# Fitting a Helical Minibinder to a Response Regulator Receiver Protein

The surface covered by the binder consisted of an acidic helix bearing small hydrophobic residues and a tyrosine, together with a neighbouring proline-containing loop and the start of the next helix. It belonged to a response regulator receiver protein from Anaeromyxobacter, and the binder was a 73-residue helical miniprotein. All structures and binding effects described here were predicted by computation, not measured.

Target sequence: MALTPVHVLPLTSTSRPRASREPCCVLVIEDDPDIREALAEALGYEGYDVLLAENGQEGLDVLREHSRPHVILLDLLMPVMSGWQFRQEQLADPALAGIPVVVVSASPPGDARPDRYLPKPFSIDDLLCAVAELSEPLRQRC

Starting binder sequence: SEKAEELRRRLGLSDEEFQLFRDFLKAFVKAMIRGVMDEEMRRLKRRVDEAAEAEDSEEFKAAQREFIERYER

Computed backbone of the complex, before any changes:
Amino acid sequence: MALTPVHVLPLTSTSRPRASREPCCVLVIEDDPDIREALAEALGYEGYDVLLAENGQEGLDVLREHSRPHVILLDLLMPVMSGWQFRQEQLADPALAGIPVVVVSASPPGDARPDRYLPKPFSIDDLLCAVAELSEPLRQRC
Amino acid sequence: SEKAEELRRRLGLSDEEFQLFRDFLKAFVKAMIRGVMDEEMRRLKRRVDEAAEAEDSEEFKAAQREFIERYER
């Protein structure tokens, strides 16, 4: 058993949304703890694994510890390191630049150049659709 | 998901009752993002959480319905 990853049998793996069989992991970078917790709860019940960060620097730390989410959900207006600064750092790193980003913000994304933009306040249905489209390697769009 | 299926099993939720829970989560997230959670809604959210822990399916449903109704108001 050496090498079998303890298999994380808590690994999720199965009853995913129809979209795909692979477990999808979302990194949520949001400084409001109430919003961050509500999003984590809703995404978790939809079958996503969720990683959390409260500012851009913590988001980069998570990414560099070899946790690679399938999608990043990024708020732009944050203390410590803004979402624009996070995005700049992400795009400058070839190992991270390919991870799709959904920007959720009251402000237009500008130079953050997201793969999707959801202005606040956004519906959870629109968020889930965006995450599913970007985390699924295939299926194009909904 | 495994989390969702565990909840359904522990509380004995039908498909319709689980859909109510999904609708509740959607309302909860919307209320948080819009900044319109008042004291009653926070109390109702705690009632939902406590009912789930207690495996009290009648209270679980009642608190969710009350939350959704208040949000839609």
């Amino acid at each position: 058993m050496a090498l079998t990853p303890v298999h994380v049998l808590p690994l999720t793996s199965t009853s995913r949304p129809r979209a795909s069989r692979e477990p999808c992991c979302v990194l949520v970078i949001e400084d409001d703890p109430d919003i961050r917790e509500a999003l984590a709860e809703a995404l978790g019940y939809e079958g996503y694994d969720v990683l959390l960060a409260e500012n851009g620097q913590e988001g980069l730390d998570v990414l560099r510890e070899h946790s690679r989410p399938h999608v990043i959900l990024l708020d732009l207006l944050m203390p410590v390191m803004s979402g624009w600064q996070f995005r700049q750092e992400q795009l400058a790193d070839p190992a991270l630049a390919g991870i799709p980003v959904v920007v959720v913000s009251a402000s237009p994304p500008g130079d953050a150049r997201p793969d999707r933009y959801l202005p606040k306040p956004f519906s959870i249905d629109d968020l889930l659709c965006a995450v599913a489209e970007l985390s699924e390697p295939l299926r194009q769009r909904c | 998901s495994e989390k969702a299926e565990e909840l359904r099993r522990r509380l004995g939720l039908s498909d319709e009752e689980f859909q109510l829970f999904r609708d509740f989560l959607k309302a909860f997230v919307k209320a948080m993002i819009r900044g319109v959670m008042d004291e009653e809604m926070r109390r109702l959210k705690r009632r939902v959480d406590e009912a789930a822990e207690a495996e009290d399916s009648e209270e679980f449903k009642a608190a969710q319905r009350e939350f959704i109704e208040r949000y839609e108001r």

In the starting model, binder residues Lys3 and Leu7 of helix 1 joined Phe21 and Leu25 of helix 2 around target Tyr45. The rest of helix 2 ran past target Ala38 toward the loop containing Pro121 and Phe122. Binder Arg22, Lys26 and Lys45 formed salt bridges with target Glu46, Asp125 and Glu41, respectively.

Each mutant was made from, and compared with, the best design so far, called the reference. All mutations were in the binder.

## 1. Phe21Tyr

Phe21Tyr was a probable impairment to predicted binding. In the reference, Phe21 of helix 2 packed against target Tyr45, whereas the mutant could not be placed on the target with confidence. Tyrosine adds only a hydroxyl group, but a hydroxyl enclosed among nonpolar side chains needs both room and a hydrogen-bonding partner, and it may have lacked either. The starting design remained the reference.

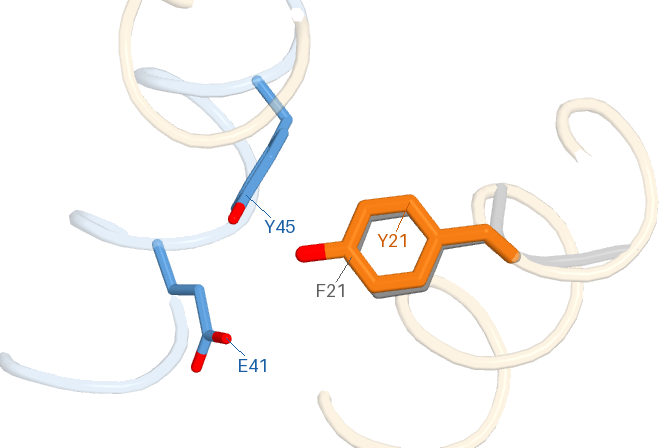
Phe21Tyr laid onto the earlier pose near target Glu41 and Tyr45, with the old side chain gray, the new one orange and target residues blue. Only one of the repeated predictions is pictured each time, with dashes for its possible hydrogen bonds; the text goes by what most predictions agree on, which may be fewer bonds.

## 2. Lys3Trp/Val29Phe

By the model's reckoning, Lys3Trp/Val29Phe was a weaker binder than the reference. Lys3 had rested on target Tyr45, and Val29, in the middle of helix 2, on target Ala38 and Ile124. No reliable pose emerged with aromatic rings at these positions. A phenylalanine might have held the helix away from a surface that valine fitted closely, although the tryptophan could equally have been responsible. Neither mutation was kept.

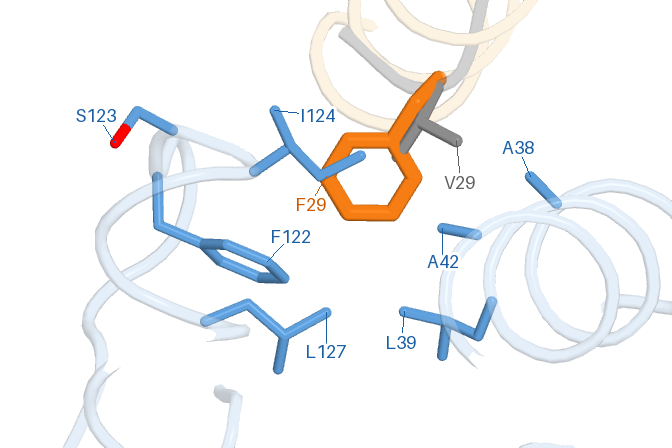
Val29Phe among target Ala38, Leu39, Ala42, Phe122 and Ile124.

## 3. Glu5Gly/Met32Phe

In a word, the prediction for Glu5Gly/Met32Phe was worse. Glu5 of helix 1 had made no persistent contact with the target, while Met32 of helix 2 had lain against target Asp34 and Ala38. The mutant's position was uncertain. Glycine tends to destabilize helices, and a rigid phenyl ring adapts to a surface less readily than methionine, so either change could have contributed. Both were discarded.

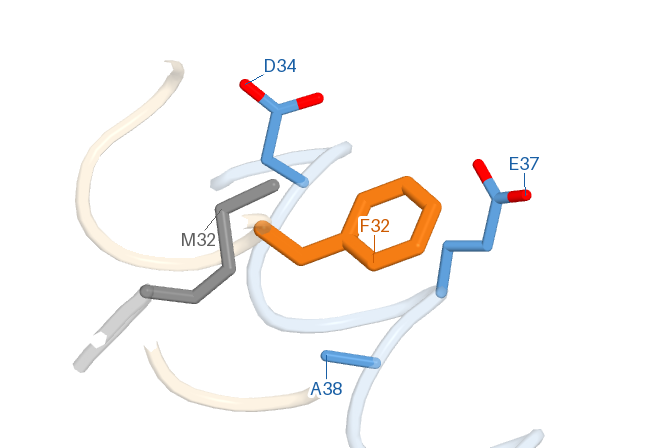
Met32Phe beside target Asp34, Glu37 and Ala38.

## 4. Leu7Tyr

Leu7Tyr probably impaired binding, according to the model. Leu7 had been one of helix 1's contacts with target Tyr45, and its replacement left no dependable binding mode. Two aromatic rings can pack well together, but only where the geometry permits, and this position appeared better suited to a compact aliphatic side chain. The reference was unchanged.

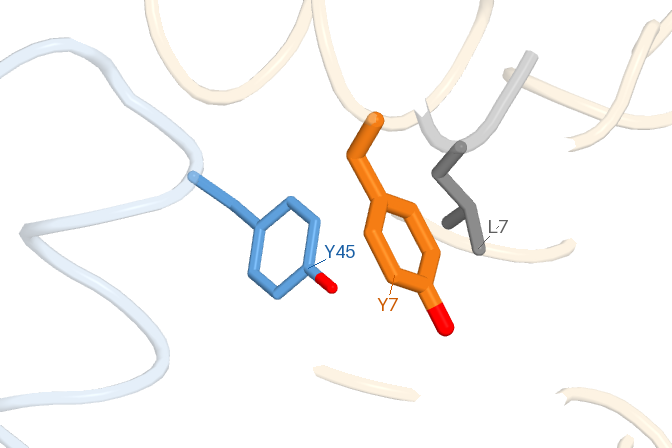
Leu7Tyr laid onto the earlier pose beside target Tyr45.

## 5. Ile33Gln

The model rated Ile33Gln a much stronger binder than the reference. Ile33, near the end of helix 2, had packed on target Pro121 and Phe122. Glutamine preserved that packing and added a hydrogen bond to the backbone of Phe122, while binder Lys30 came into contact with the same loop residues.

Loops often expose backbone groups that a helix would satisfy internally. Glutamine can pack with its methylene groups while its amide pairs with such a group, and this dual role plausibly explained the gain. The mutant became the reference.

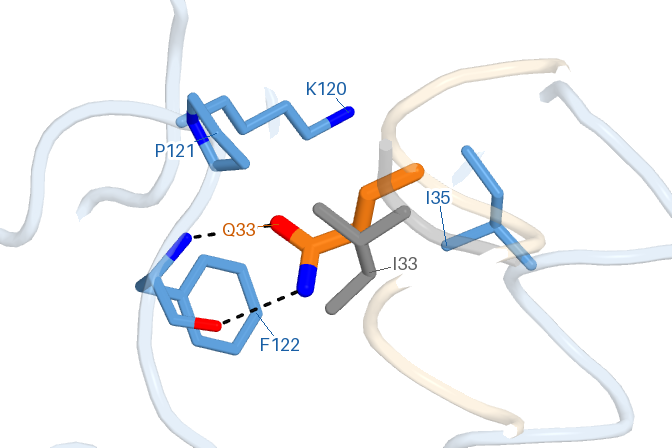
Ile33Gln with target Ile35, Lys120, Pro121 and Phe122.

## 6. Leu7Pro/Lys30Glu

Summed up briefly, Leu7Pro/Lys30Glu was predicted to be far worse. Leu7 had packed on target Tyr45 and Lys30 on target Pro121 and Phe122, but the mutant had no trustworthy pose. Proline lacks the amide hydrogen needed within a helix and may have distorted helix 1. Glutamate also brought negative charge toward an acidic surface. These effects could not be separated, and neither mutation was retained.

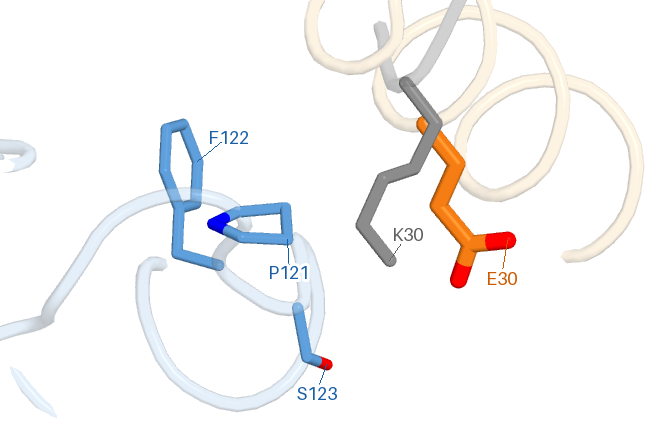
Lys30Glu beside target Pro121, Phe122 and Ser123.

## 7. Lys26Gln/Arg34Val

For Lys26Gln/Arg34Val, the computed verdict was a probable impairment. In helix 2, Lys26 had packed on target Ile124 and formed a salt bridge with target Asp125. Gln26 gave up the bridge, instead touching target Ser123 and Ile124 and hydrogen-bonding to the Ile124 backbone. Val34 met target Pro121 as arginine had, but binder Leu25 lost contact with target Glu41.

A new backbone hydrogen bond was therefore no guarantee of improvement. The lost charge pair may have been worth more, though a cost from valine could not be excluded. The reference stood.

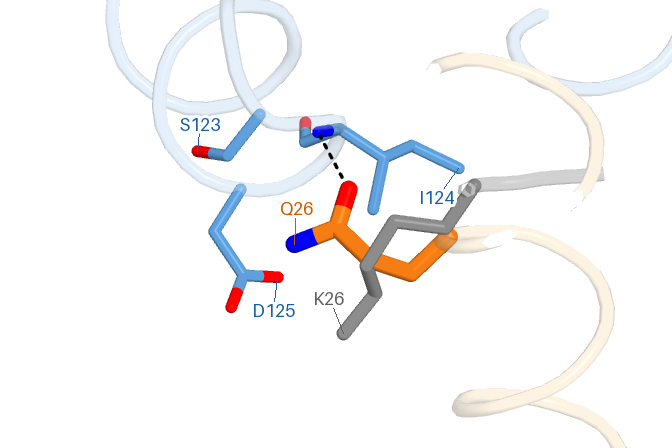
Lys26Gln next to target Ser123, Ile124 and Asp125.

## 8. Phe21Val/Lys26Phe

Phe21Val/Lys26Phe was, by the model's estimate, a much weaker binder than the reference. Phe21 had packed on target Tyr45, and Lys26 had engaged target Ile124 and Asp125. The mutant could not be docked convincingly. Valine offers less packing surface than phenylalanine, and a phenyl ring at position 26 cannot form a salt bridge, so separate parts of the interface may have suffered together. The pair was dropped.

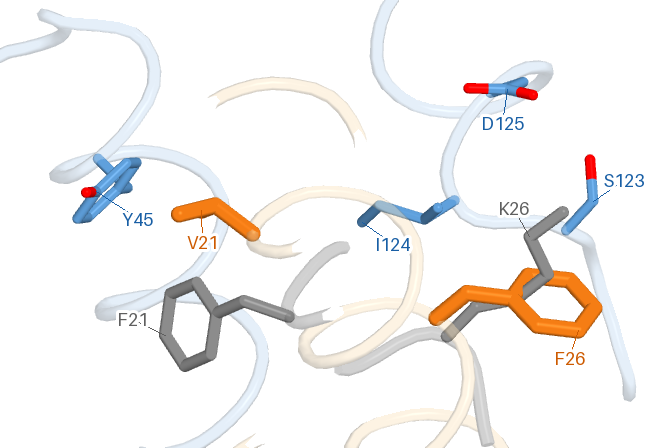
Phe21Val and Lys26Phe with target Tyr45, Ser123, Ile124 and Asp125.

## 9. Ser1Arg/Arg42Glu

The short verdict on Ser1Arg/Arg42Glu was far worse, as predicted. The terminal Ser1 had only grazed the target from Gly44 to Gly47, whereas Arg42 of helix 3 had formed a salt bridge with target Asp34. The mutant's placement was unresolved. Reversing the charge at position 42 would turn attraction into repulsion, making it the likelier cause, but it was not tested alone. Neither change was carried forward.

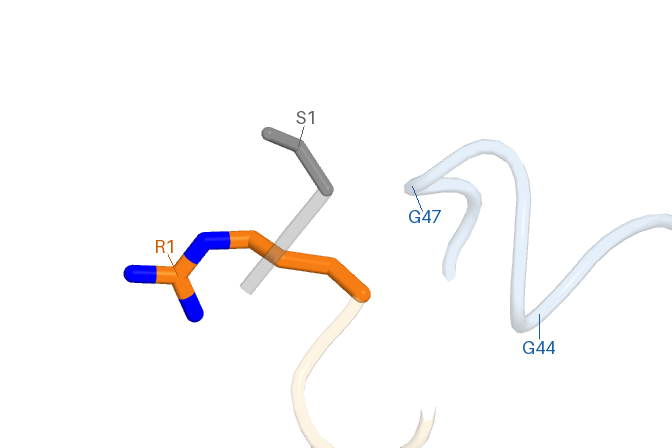
Ser1Arg laid onto the earlier pose near target Gly44 and Gly47.

## 10. Lys3Arg/Phe21Tyr

Lys3Arg/Phe21Tyr amounted to a large probable impairment in the model. Lys3 had lain against target Gly44 and Tyr45, and Phe21 against Tyr45 as well. Although both substitutions were conservative, no credible pose remained. Phe21Tyr had already been unfavorable in the starting design, so the extra loss, if any, from arginine's broader head group was unclear. The reference was retained.

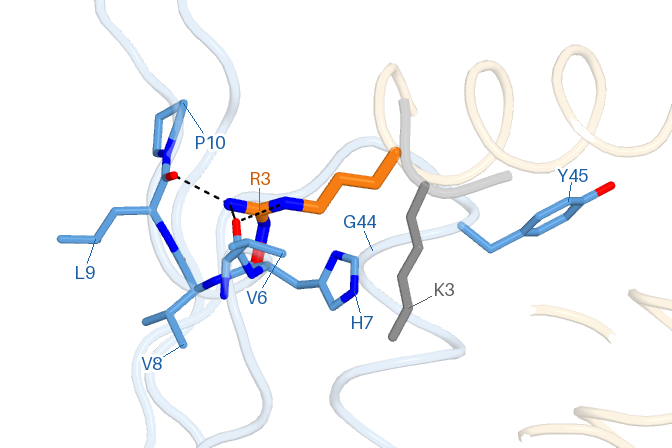
Lys3Arg near target Gly44, Tyr45 and the segment from Val6 to Pro10.

## 11. Gln33Lys

The calculations made Gln33Lys a far weaker binder than the reference. Gln33 had packed on target Pro121 and Phe122 and hydrogen-bonded to the loop backbone; with lysine, the model no longer settled on a pose. Lysine can also donate hydrogen bonds, but it is longer and its charge is costly to shield from water. Since both isoleucine and glutamine had been accommodated, the site appeared to prefer an uncharged residue. Gln33 stayed.

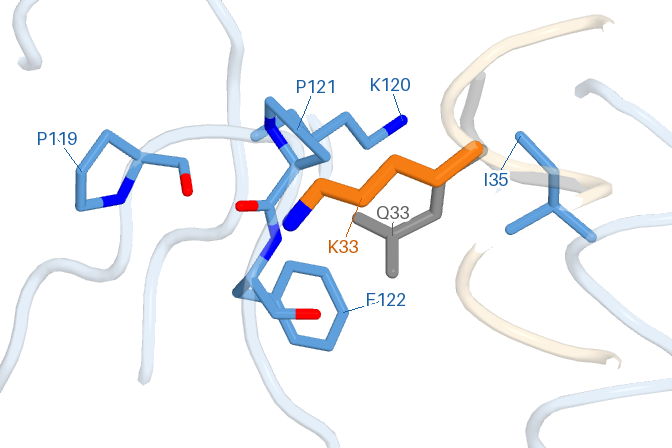
Gln33Lys laid onto the earlier pose near target Ile35 and the stretch from Pro119 to Phe122.

## 12. Phe28Asn/Met32Ala

In one word, the forecast for Phe28Asn/Met32Ala was better. Phe28 had packed on target Ala38, whereas Asn28 only brushed Ala38 and Glu41. Ala32 kept the contacts that methionine had made in the reference with target Asp34 and Ile35. Elsewhere, binder Val29 gained contact with target Leu39, binder Gln33 with target Ile35, and binder Met37 with target Asp34.

Removing bulk from successive turns of helix 2 may have let it sit more snugly on the target helix, bringing neighbouring side chains into play. Neither mutation could be credited separately. Both joined Gln33 in the new reference.

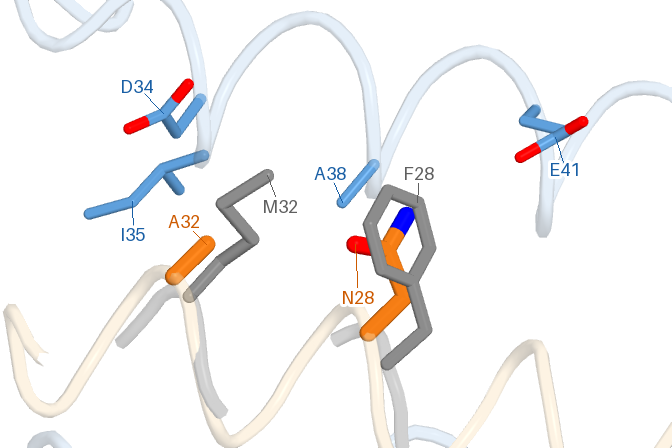
Phe28Asn and Met32Ala facing target Asp34, Ile35, Ala38 and Glu41.

## 13. Leu7His

Leu7His probably caused a large impairment in predicted binding. Where leucine had packed on target Tyr45, histidine hydrogen-bonded to its backbone and packed on target Glu46, and the binder shifted. Binder Arg22 gained a salt bridge with target Asp125, and binder Asn28 packed on target Ala38 and hydrogen-bonded to target Glu41.

However, binder Ser1 lost its hydrogen bond to the Tyr45 backbone, Lys3 lost its packing on Tyr45, and Val29 parted from target Leu39. The new polar contacts apparently did not repay these losses. As with tyrosine, a polar ring seemed a poor substitute for leucine, and the mutation was rejected.

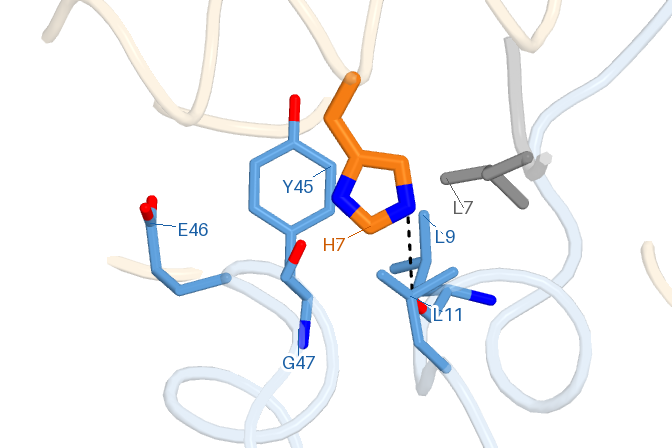
Leu7His, with the old binder laid onto the new pose, near target Leu9, Leu11, Tyr45, Glu46 and Gly47.

## 14. Lys30Leu

As modelled, Lys30Leu was about as good a binder as the reference. Lys30 had packed along target Pro121, Phe122 and Ser123, which the shorter leucine touched only lightly. That reduced contact had little apparent cost, suggesting that neither the reach nor the charge of lysine was essential here. With no clear gain, Lys30 was kept.

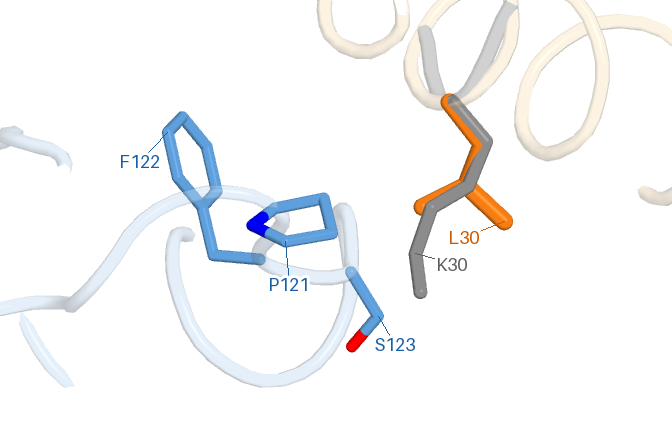
Lys30Leu alongside target Pro121, Phe122 and Ser123.

## 15. Lys3Arg/Asn28Arg

Put briefly, Lys3Arg/Asn28Arg came out far worse in the prediction. Lys3 had packed on target Tyr45, and Asn28 had made glancing contact with target Ala38 and Glu41. An arginine at position 28 might have been expected to pair with Glu41, yet the mutant had no well-defined pose. Either arginine could have been responsible, and both were set aside.

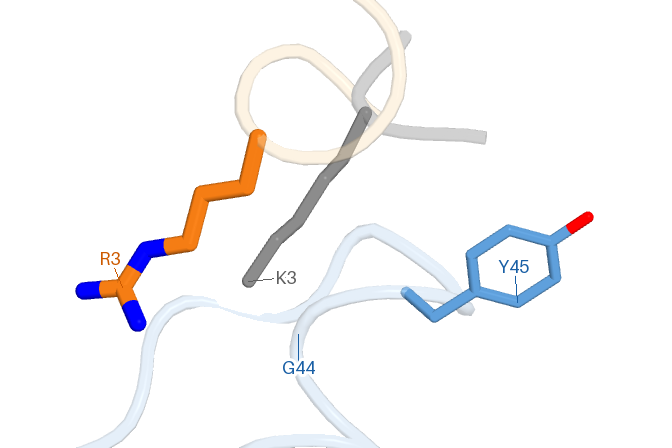
Lys3Arg beside target Gly44 and Tyr45.

## 16. Phe18Tyr/Asn28Arg

Phe18Tyr/Asn28Arg was a probable impairment to computed binding, and a large one. Phe18 of helix 2 had no lasting target contact, and Asn28 sat at the margin of target Ala38 and Glu41. The model could not position this mutant reliably. Because the preceding mutant shared Asn28Arg, suspicion fell on that long, charged side chain, which may have hindered close approach of the helices. It was never isolated, however, and Tyr18 could have disturbed the binder's own fold. The reference was unchanged.

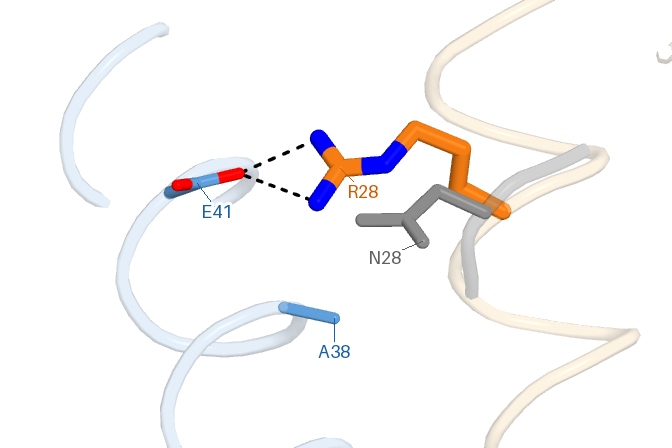
Asn28Arg opposite target Ala38 and Glu41.

## What the target asked of a binder

The best design carried Phe28Asn/Met32Ala/Ile33Gln. It had a confidently modelled interface and was predicted to bind far better than the starting design.

Final binder sequence: SEKAEELRRRLGLSDEEFQLFRDFLKANVKAAQRGVMDEEMRRLKRRVDEAAEAEDSEEFKAAQREFIERYER

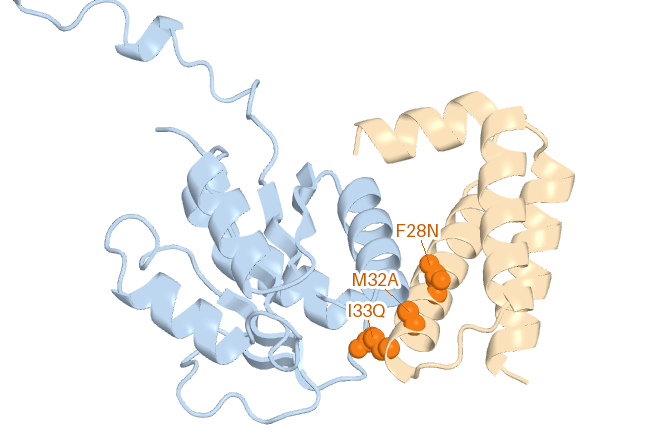
The whole final complex, with the target pale blue, the binder pale orange and side chains that differ from the start as orange spheres.

Around target Tyr45, the predictions favored keeping binder Leu7 and Phe21, which packed there alongside Lys3 and Leu25. Polar rings at positions 7 and 21 fared poorly, even when they brought new hydrogen bonds. Along target Asp34 to Leu39, the preferred arrangement was compact: Val29 with the smaller pair Asn28 and Ala32. Mutants introducing phenylalanine at 29 or 32, or arginine at 28, all lost ground, although each carried a second mutation.

At the target loop, the clearest preference was for a neutral glutamine at binder position 33, able to pack while hydrogen-bonding to the Phe122 backbone. Lysine there was strongly disfavored, whereas position 30 accepted lysine or leucine.

Finally, the favored design met the target's acids with positive charges, pairing binder Lys26 with Asp125, Arg42 with Asp34, and Lys45 with Glu37 and Glu41. Double mutants that removed the charge at 26 or reversed it at 42 were predicted to bind more weakly, which argued for preserving those bridges. Binder Asp49 remained close to target Glu37 and Glu41, a possible repulsion that no mutant tested.